# Mutating a nanobody against a winged helix DNA-binding protein

The target was a winged helix DNA-binding protein from Actinomycetes: MDELDPLIHAQARLRIMSTLAAIDADSSMSFPRLQEMLDMTAGNLSTHLRKLEDGAYVLVTKTHRGRTPVTYLELTTVGRRAFEDYMTGLRAMLGSASGTGTS

The starting nanobody, numbered sequentially along its chain: EVQLVESGGGVVQPGGSLRLSCAASGFTVTDLIMSWVRQAPGKGPEWVSSIIHVVGFTLYADSVKGRFTISRDNSKNTLYLQMNSLRPEDTALYYCARDSFSGGGVYPDVSSQGTLVTVSS

A model of the two together, with the target as the first chain:
Amino acid sequence: MDELDPLIHAQARLRIMSTLAAIDADSSMSFPRLQEMLDMTAGNLSTHLRKLEDGAYVLVTKTHRGRTPVTYLELTTVGRRAFEDYMTGLRAMLGSASGTGTS
Amino acid sequence: EVQLVESGGGVVQPGGSLRLSCAASGFTVTDLIMSWVRQAPGKGPEWVSSIIHVVGFTLYADSVKGRFTISRDNSKNTLYLQMNSLRPEDTALYYCARDSFSGGGVYPDVSSQGTLVTVSS
């Protein structure tokens, strides 16, 4: 029985990955917009984004709008594939739950 | 206090439709994975459908795909299951559940008591 990807299989990180997966490919989302959609503190969001970036699932782009720094987030190709695989595994795990006992 | 209360079950003829509701209290339905599960007489639980987090990805068992639709109304903190084209094999106790993460898996940590759906020819 396969285990779900532990980098994705956490409430906060699944919420982040699913939100980024819902935007179009080649699109990105600003940190304040992502924070608003997820209703997370900036510290909590930053901590989980760093874990996803370290795992190469999220690309973090730091840039400016005029003089104002702004951070944009998007799934990498690897991250999008990992999310698709996670969803396949989740569906399989949910579908295999039965009332049969162990033996 | 965390609670799930379902309603909408009943007796319907084959080909008919029913809509089940599941009202949540003590938590927000968009924070977690929410599922519908059914248990036919003499059988174990069978997963039916799930809706995932704020963006609302939906998942369905093959046996209900195309006939059942999971949805939610976030303003009412309520989960729904629209069941169309009902068949006698859909007869079961239907309940909703909040799924929690544990040990690399997904397990219900709160469930409703269930509502009986009977599809009789």

All structures and outcomes here came from a prediction model, not from measurements, and real binding may differ.

## Phe57 to Leu

The first mutation changed Phe57, in the nanobody's CDR2 loop, to Leu. The aromatic ring had rested against Ser18, Ala22, Phe83 and Met87 on the target's helices. By the model, this mutant was less likely to bind than the starting design, which remained the running best.

Leu57 reached only Met87, and nearby contacts shifted, with the binder's Val55 leaving target Ala22. The smaller footprint may have contributed, though the contacts alone did not establish a cause.

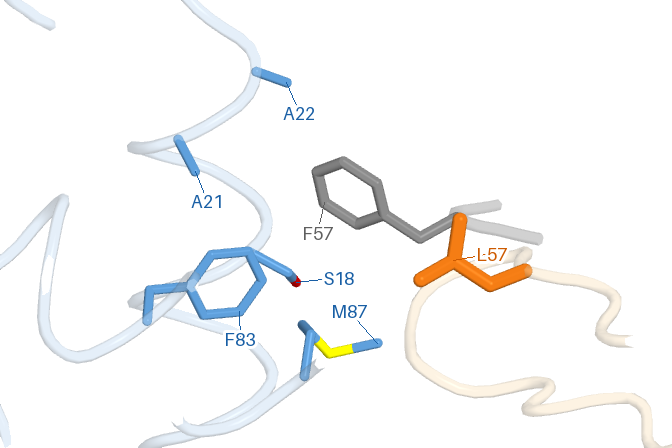
Phe57 to Leu, with the old side chain in gray, the new one in orange, and target Ser18, Ala22, Phe83 and Met87 in blue. These views use one predicted model apiece and draw its polar contacts as dashes; the text goes by what most predictions agree on, which may be fewer bonds.

## Ser50 to Asn

Ser50, on the strand leading into CDR2, only grazed the target's Leu94. With Asn in its place, the model judged the nanobody far less likely to bind.

No reliable bound arrangement emerged, so there were no new contacts to read. One plausible explanation is that a larger polar group fitted poorly beside the hydrophobic face of the target helix.

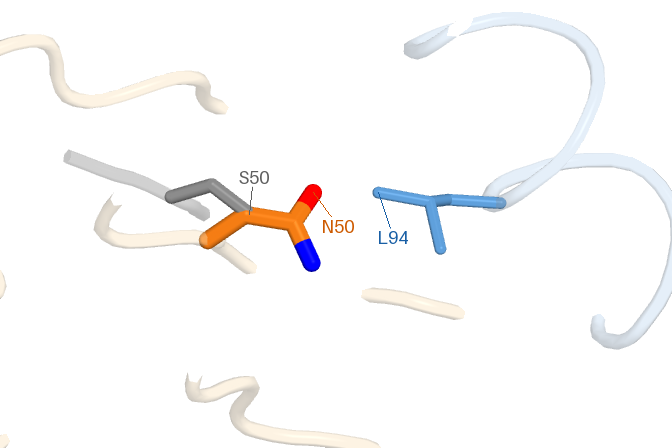
Ser50 to Asn, beside target Leu94.

## Phe57 to Ile

This mutant exchanged Phe57 for Ile, removing the ring that lay against target Ser18, Ala22, Phe83 and Met87. The predicted likelihood of binding was about the same, and Phe was kept.

Like Leu, Ile57 touched only Met87, so the loss of the ring's contacts could not by itself explain the Leu result. The binder's Val55 held on to target Ala22 this time, which may have been part of the difference.

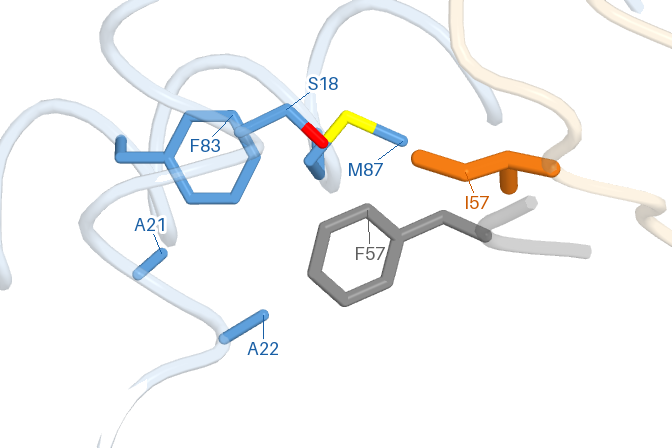
Phe57 to Ile, among target Ser18, Ala22, Phe83 and Met87.

## Leu59 to Gln

Leu59, on the strand after CDR2, lay across the target's Met87, Leu90 and Arg91. Changing it to Gln made binding less likely in the model.

The mutant could not be placed on the target with confidence. Those target residues lined one side of a helix, and a polar amide was probably a poor substitute for leucine against their hydrocarbon surfaces.

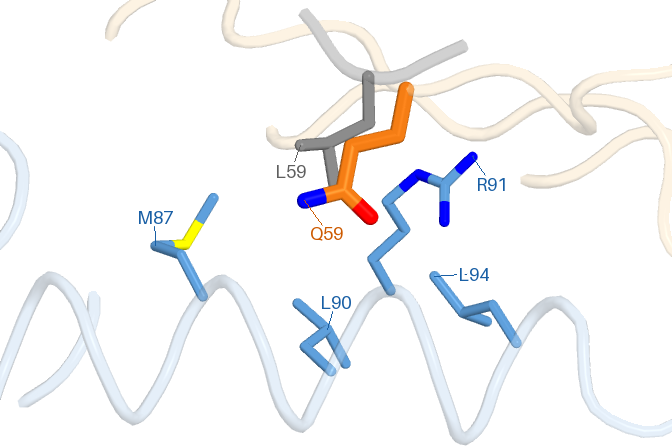
Leu59 to Gln, with target Met87, Leu90, Arg91 and Leu94.

## Val106 to Gln

In the CDR3 loop, Val106 leaned on the target's Leu90 and was mutated to Gln. The model rated the result less likely to bind than the running best.

Its bound position was too uncertain to interpret. Glutamine is longer and more polar than valine, and it may have lacked a hydrogen-bond partner on this oily patch.

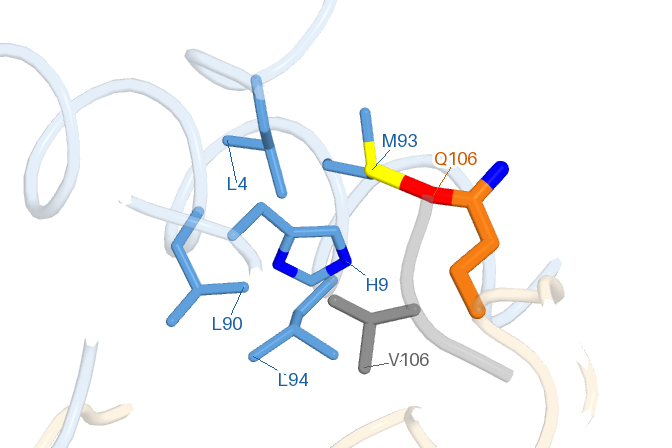
Val106 to Gln, near target Leu90, Met93 and Leu94.

## Phe101 to Gly

Phe101 of CDR3 nestled against target His9, Ala10, Gln11 and Leu14, where a loop ran into a helix. Replacing it with Gly left the nanobody far less likely to bind, by the model.

The prediction gave no dependable complex. Glycine removes the whole side chain and frees the backbone, so the mutation probably cost both an anchor and some of the loop's shape.

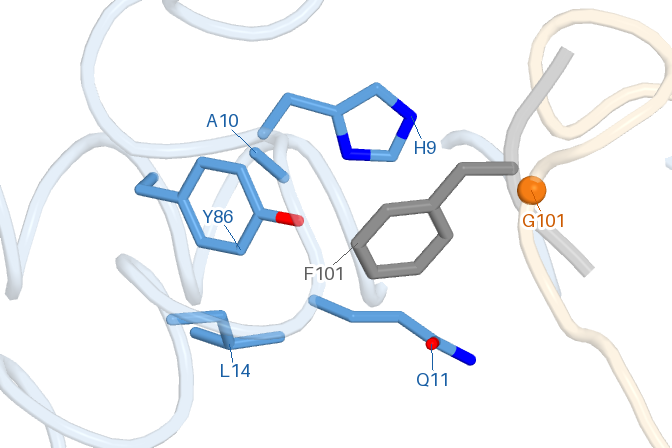
Phe101 to Gly, laid onto the earlier design's pose, with target His9, Ala10, Gln11, Leu14 and Tyr86.

## Leu59 to Thr

Thr was tried in place of Leu59, the binder residue covering target Met87, Leu90 and Arg91. This mutant came out of the model less likely to bind.

How it would sit on the target remained unresolved. Threonine is shorter than leucine and carries a hydroxyl, so, like Gln, it may have matched the nonpolar helix face less well.

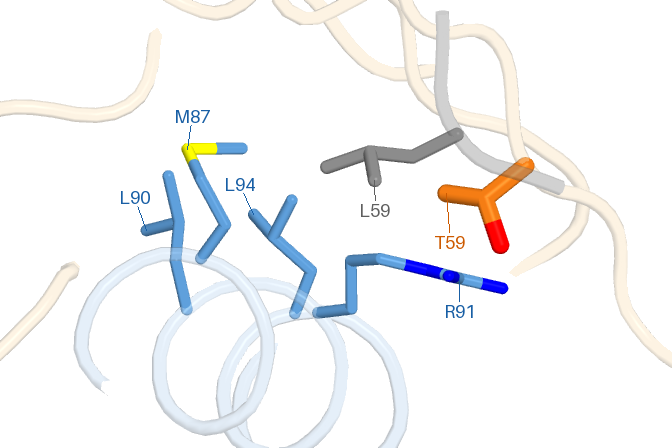
Leu59 to Thr, facing target Met87, Leu90, Arg91 and Leu94.

## Gly104 to Ala

Gly104 in CDR3, whose backbone formed a hydrogen bond with the backbone of target Leu4, became Ala. The model found the mutant about as likely to bind as the running best, and Gly stayed.

Ala104 lost that hydrogen bond and rested against target Glu3 instead. The exchange of one interaction for another may have roughly balanced out.

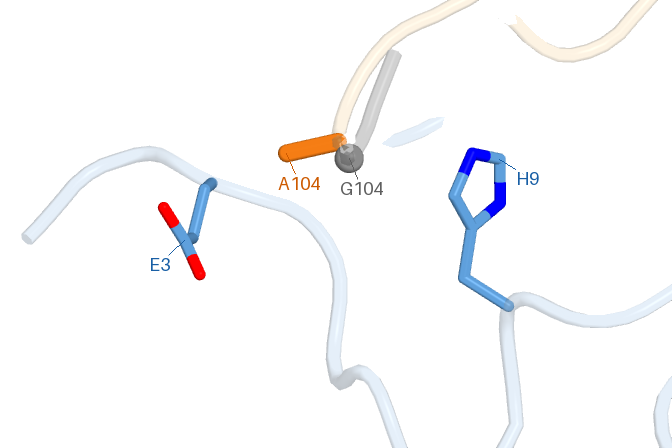
Gly104 to Ala, with target Glu3 and His9.

## Ser50 to Asp

The binder's Ser50, in only glancing contact with target Leu94, was changed to Asp. Binding became far less likely according to the model.

There was no trustworthy pose to inspect. Burying a charge near leucine would be costly, but neutral Asn had also fared badly, which suggested that the shared problem was added polar bulk.

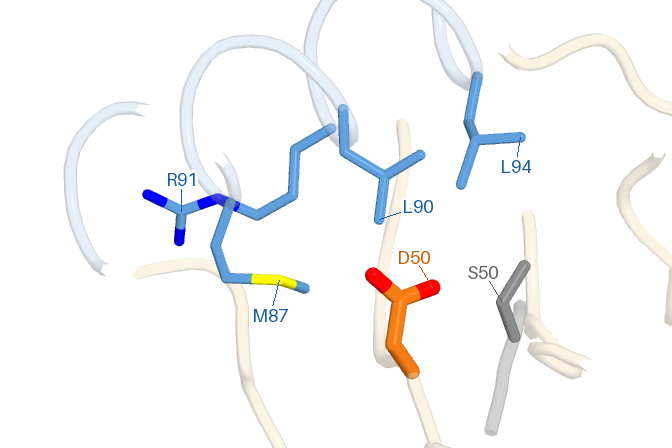
Ser50 to Asp, with target Met87, Leu90, Arg91 and Leu94.

## Ile52 to Met

Ile52 in CDR2 sat against target Met87 and Leu90. Mutating it to Met left the modelled chance of binding essentially unchanged, so the starting design was still the running best.

Met52 kept both partners and also reached target Leu14. The site seemed to accept either hydrophobic shape, with the extra reach perhaps offset by the cost of ordering a more flexible side chain.

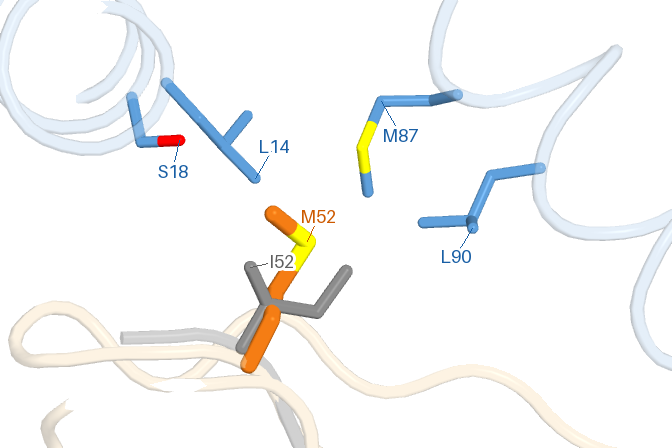
Ile52 to Met, among target Leu14, Ser18, Met87 and Leu90.

## Leu32 to Tyr

In the CDR1 loop, Leu32 touched the target's Gln11 and was replaced by Tyr. By the model, the mutant was more likely to bind, and it became the running best.

Tyr32 lay against the same Gln11, so no new partner explained the gain. A flat ring with a polar tip may simply have suited the glutamine amide better than a branched hydrocarbon did.

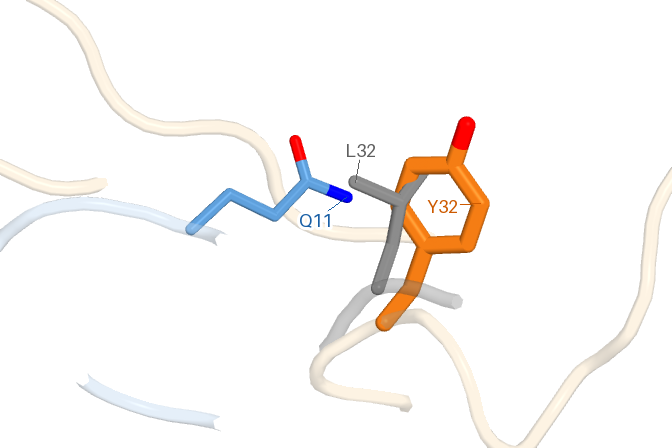
Leu32 to Tyr, beside target Gln11.

## Ser50 to Asp alongside Tyr32

With Tyr32 carried forward, Ser50 was again mutated to Asp. The serine still did little more than brush target Leu94. The model considered this mutant far less likely to bind than the new running best.

Once more, no convincing complex formed. The change in CDR1 had apparently done nothing to make room for a larger, charged group at position 50.

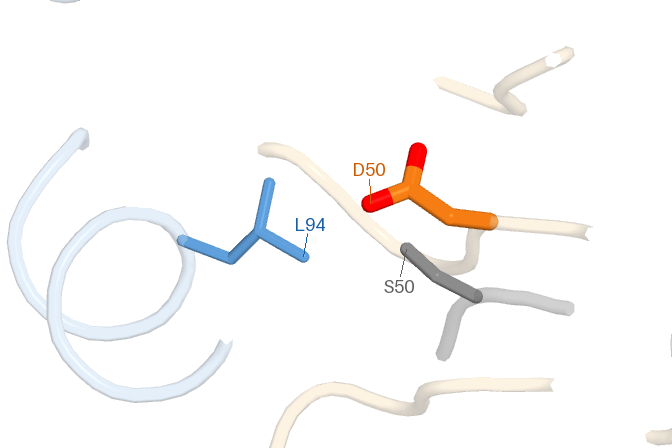
Ser50 to Asp, next to target Leu94.

## Pro108 to Phe

Pro108, toward the end of CDR3, had no consistent contact with the target. Putting Phe there made the nanobody more likely to bind in the model, and Phe108 joined Tyr32 in the running best.

The new residue met Thr100 in the target's C-terminal tail and made a backbone-to-backbone hydrogen bond with target Gly101. Elsewhere, binder Asp31 gained contact with target Gln11, while binder Val55 lost target Ser18. Proline restricts the backbone and lacks an amide hydrogen, so its removal may have mattered along with the added ring.

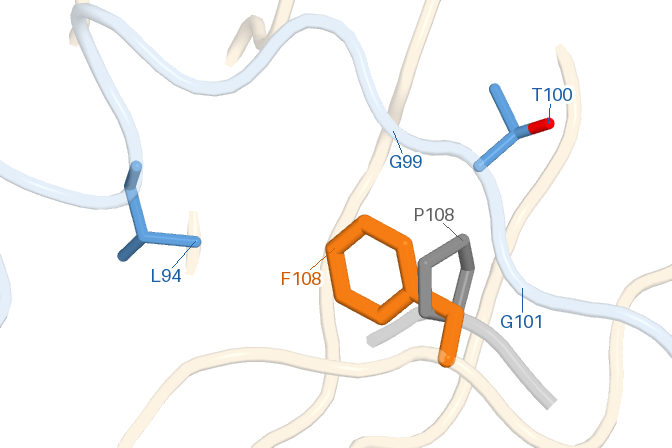
Pro108 to Phe, with target Leu94, Gly99, Thr100 and Gly101.

## Ile33 to Phe

Ile33 of CDR1, tucked against target Leu14 and Leu90, was changed to Phe. The prediction was that this mutant was less likely to bind, and Ile was retained.

Phe33 kept Leu90 but traded Leu14 for target Leu94. The binder's Ile52 also came away from target Leu90, and its Asp31 from target Gln11. The larger ring probably disturbed neighbors that had already fitted well.

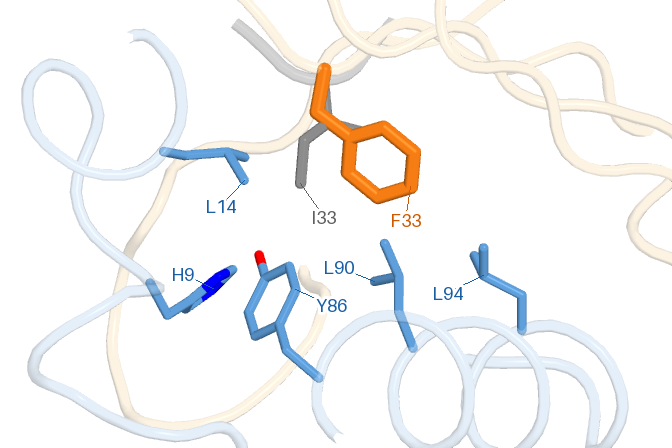
Ile33 to Phe, among target Leu14, Tyr86, Leu90 and Leu94.

## Leu59 to Tyr

This mutation put Tyr at binder position 59, where Leu spanned target Met87, Leu90 and Arg91. Relative to the running best, the model saw binding as less likely.

Tyr59 hydrogen-bonded to the backbone of Met87 and still touched Met87 and Arg91, but it lost Leu90. Together with Gln and Thr, this suggested that leucine's nonpolar fit was worth more here than an added polar interaction.

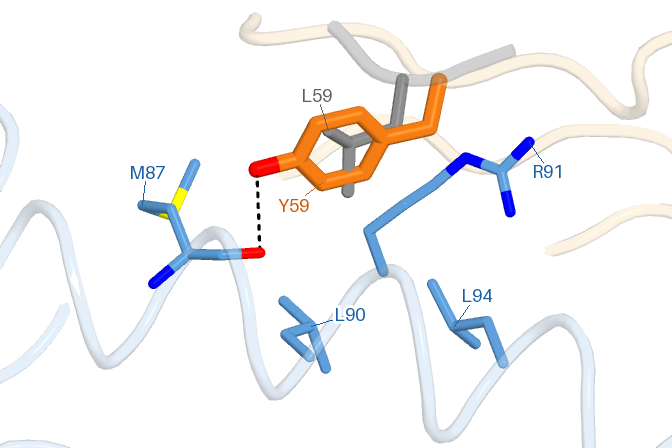
Leu59 to Tyr, against target Met87, Leu90, Arg91 and Leu94.

## Phe108 to Tyr

The binder's Phe108, which touched target Thr100 and hydrogen-bonded to the backbone of Gly101, was mutated to Tyr. The mutant was neither clearly more nor clearly less likely to bind by the model, so Phe remained.

Tyr108 gave up those tail contacts and only skimmed target Leu94, while binder Phe57 lost target Ala22. That this cost so little implied that the earlier gain at position 108 did not depend on those particular tail contacts.

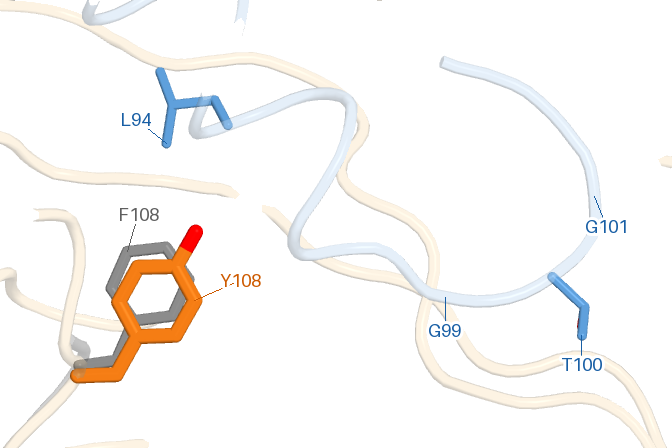
Phe108 to Tyr, near target Leu94, Gly99, Thr100 and Gly101.

## His53 to Gly

In the running best, His53 of CDR2 lay against target Arg15 and hydrogen-bonded to target Thr19. When it was replaced with Gly, the model found the nanobody far more likely to bind. Gly53 was carried forward with Tyr32 and Phe108.

Gly53 itself scarcely reached target Ser18. However, binder Tyr32 gained a hydrogen bond to target Gln11, while binder Ile52 lost target Met87. Removing the histidine may have relieved crowding against the helix, or glycine may have allowed a backbone shape that seated the loops better.

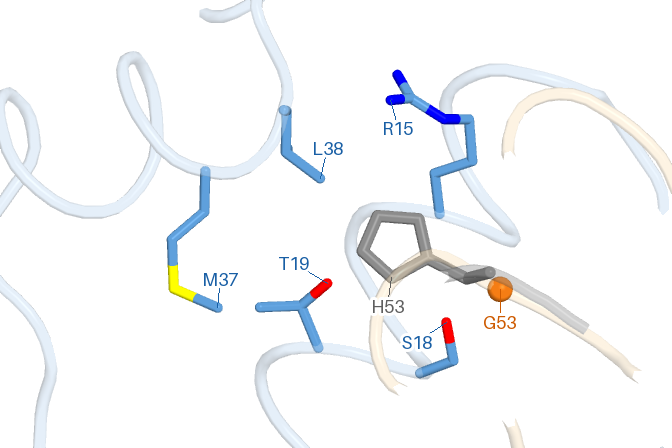
His53 to Gly, with target Arg15, Ser18, Thr19, Met37 and Leu38.

## Tyr107 to Arg

Tyr107 in CDR3 rested on Gly101 of the target's tail and was swapped for Arg. This made little difference to how likely the model thought binding was, and Tyr was kept.

Arg107 found no lasting partner on the target. The tyrosine's contact with the tail therefore seemed to contribute little.

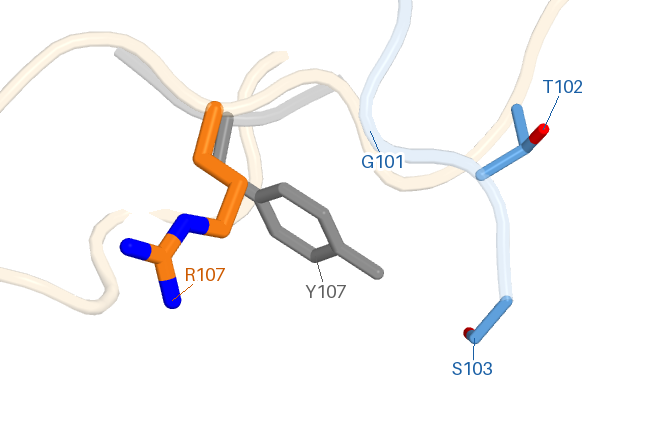
Tyr107 to Arg, beside target Gly101, Thr102 and Ser103.

## Phe57 to Gln

Binder Phe57, by now touching target Ser18, Ala21, Ala22, Phe83 and Met87, was changed to Gln. In the model, binding stayed about equally likely, and the mutation was not adopted.

Gln57 replaced the ring's packing with a hydrogen bond to the backbone of Ser18. That bond may have compensated, but Ile had also been tolerated in an earlier background, so the ring was probably less essential than its broad footprint suggested.

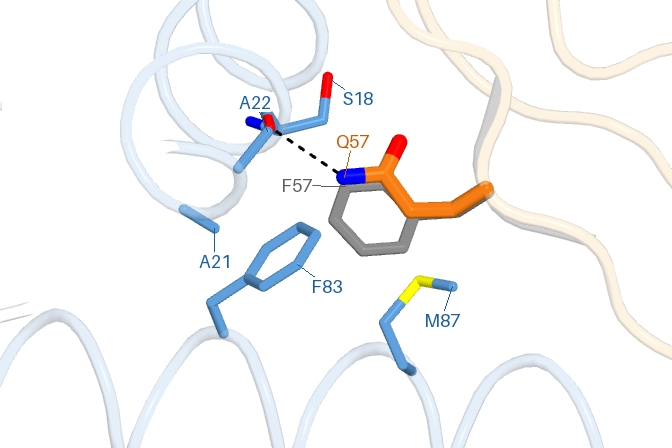
Phe57 to Gln, among target Ser18, Ala21, Ala22, Phe83 and Met87.

## Leu32 to Tyr, His53 to Gly and Pro108 to Phe together

The best design overall carried these three mutations. By the model, it was far more likely to bind than the starting nanobody, and its interface was predicted with confidence.

Its sequence was: EVQLVESGGGVVQPGGSLRLSCAASGFTVTDYIMSWVRQAPGKGPEWVSSIIGVVGFTLYADSVKGRFTISRDNSKNTLYLQMNSLRPEDTALYYCARDSFSGGGVYFDVSSQGTLVTVSS

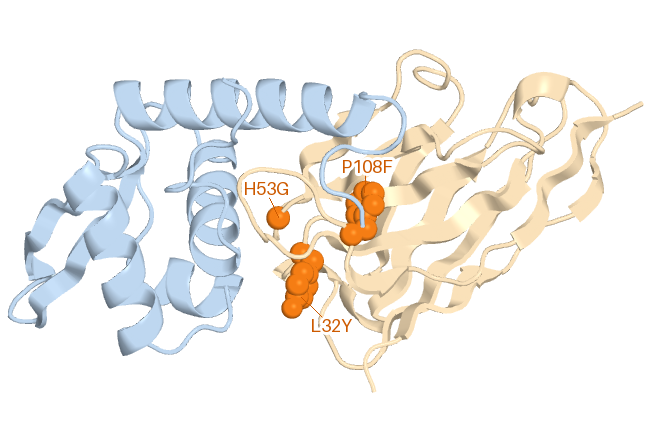
The whole final complex, with the target in pale blue, the binder in pale orange and the side chains that differ from the start as orange spheres.

## What this target wanted from a binder

The predictions favored well-fitted hydrophobic side chains over the target's helical patch of Leu14, Met87, Leu90 and Leu94. On the binder, that meant Leu at 59, Ile rather than Phe at 33, Val rather than Gln at 106, and either Ile or Met at 52. Binder Phe101 appeared to anchor the neighboring stretch from target His9 to Leu14.

Polar contacts bordered this core. Binder Tyr32 hydrogen-bonded to target Gln11, and the CDR3 backbone bonded to target Leu4 and His9. Binder Asp31 and Asp62 formed salt bridges with target Arg15 and Arg91, respectively, and binder Trp47 covered target Arg91, Leu94 and Gly95, though none of these three was tested by mutation.

The model also preferred small residues at two binder positions: Gly over His at 53, and Ser over Asn or Asp at 50. At 108, Phe was favored over Pro, and Tyr did about as well as Phe. Position 107 tolerated Arg, and 57 tolerated Ile or Gln, though not Leu.

The changes to avoid, according to the predictions, were above all adding polar bulk at binder position 50 and stripping the side chain from 101, followed by polar groups at 59 or 106 and a large ring at 33.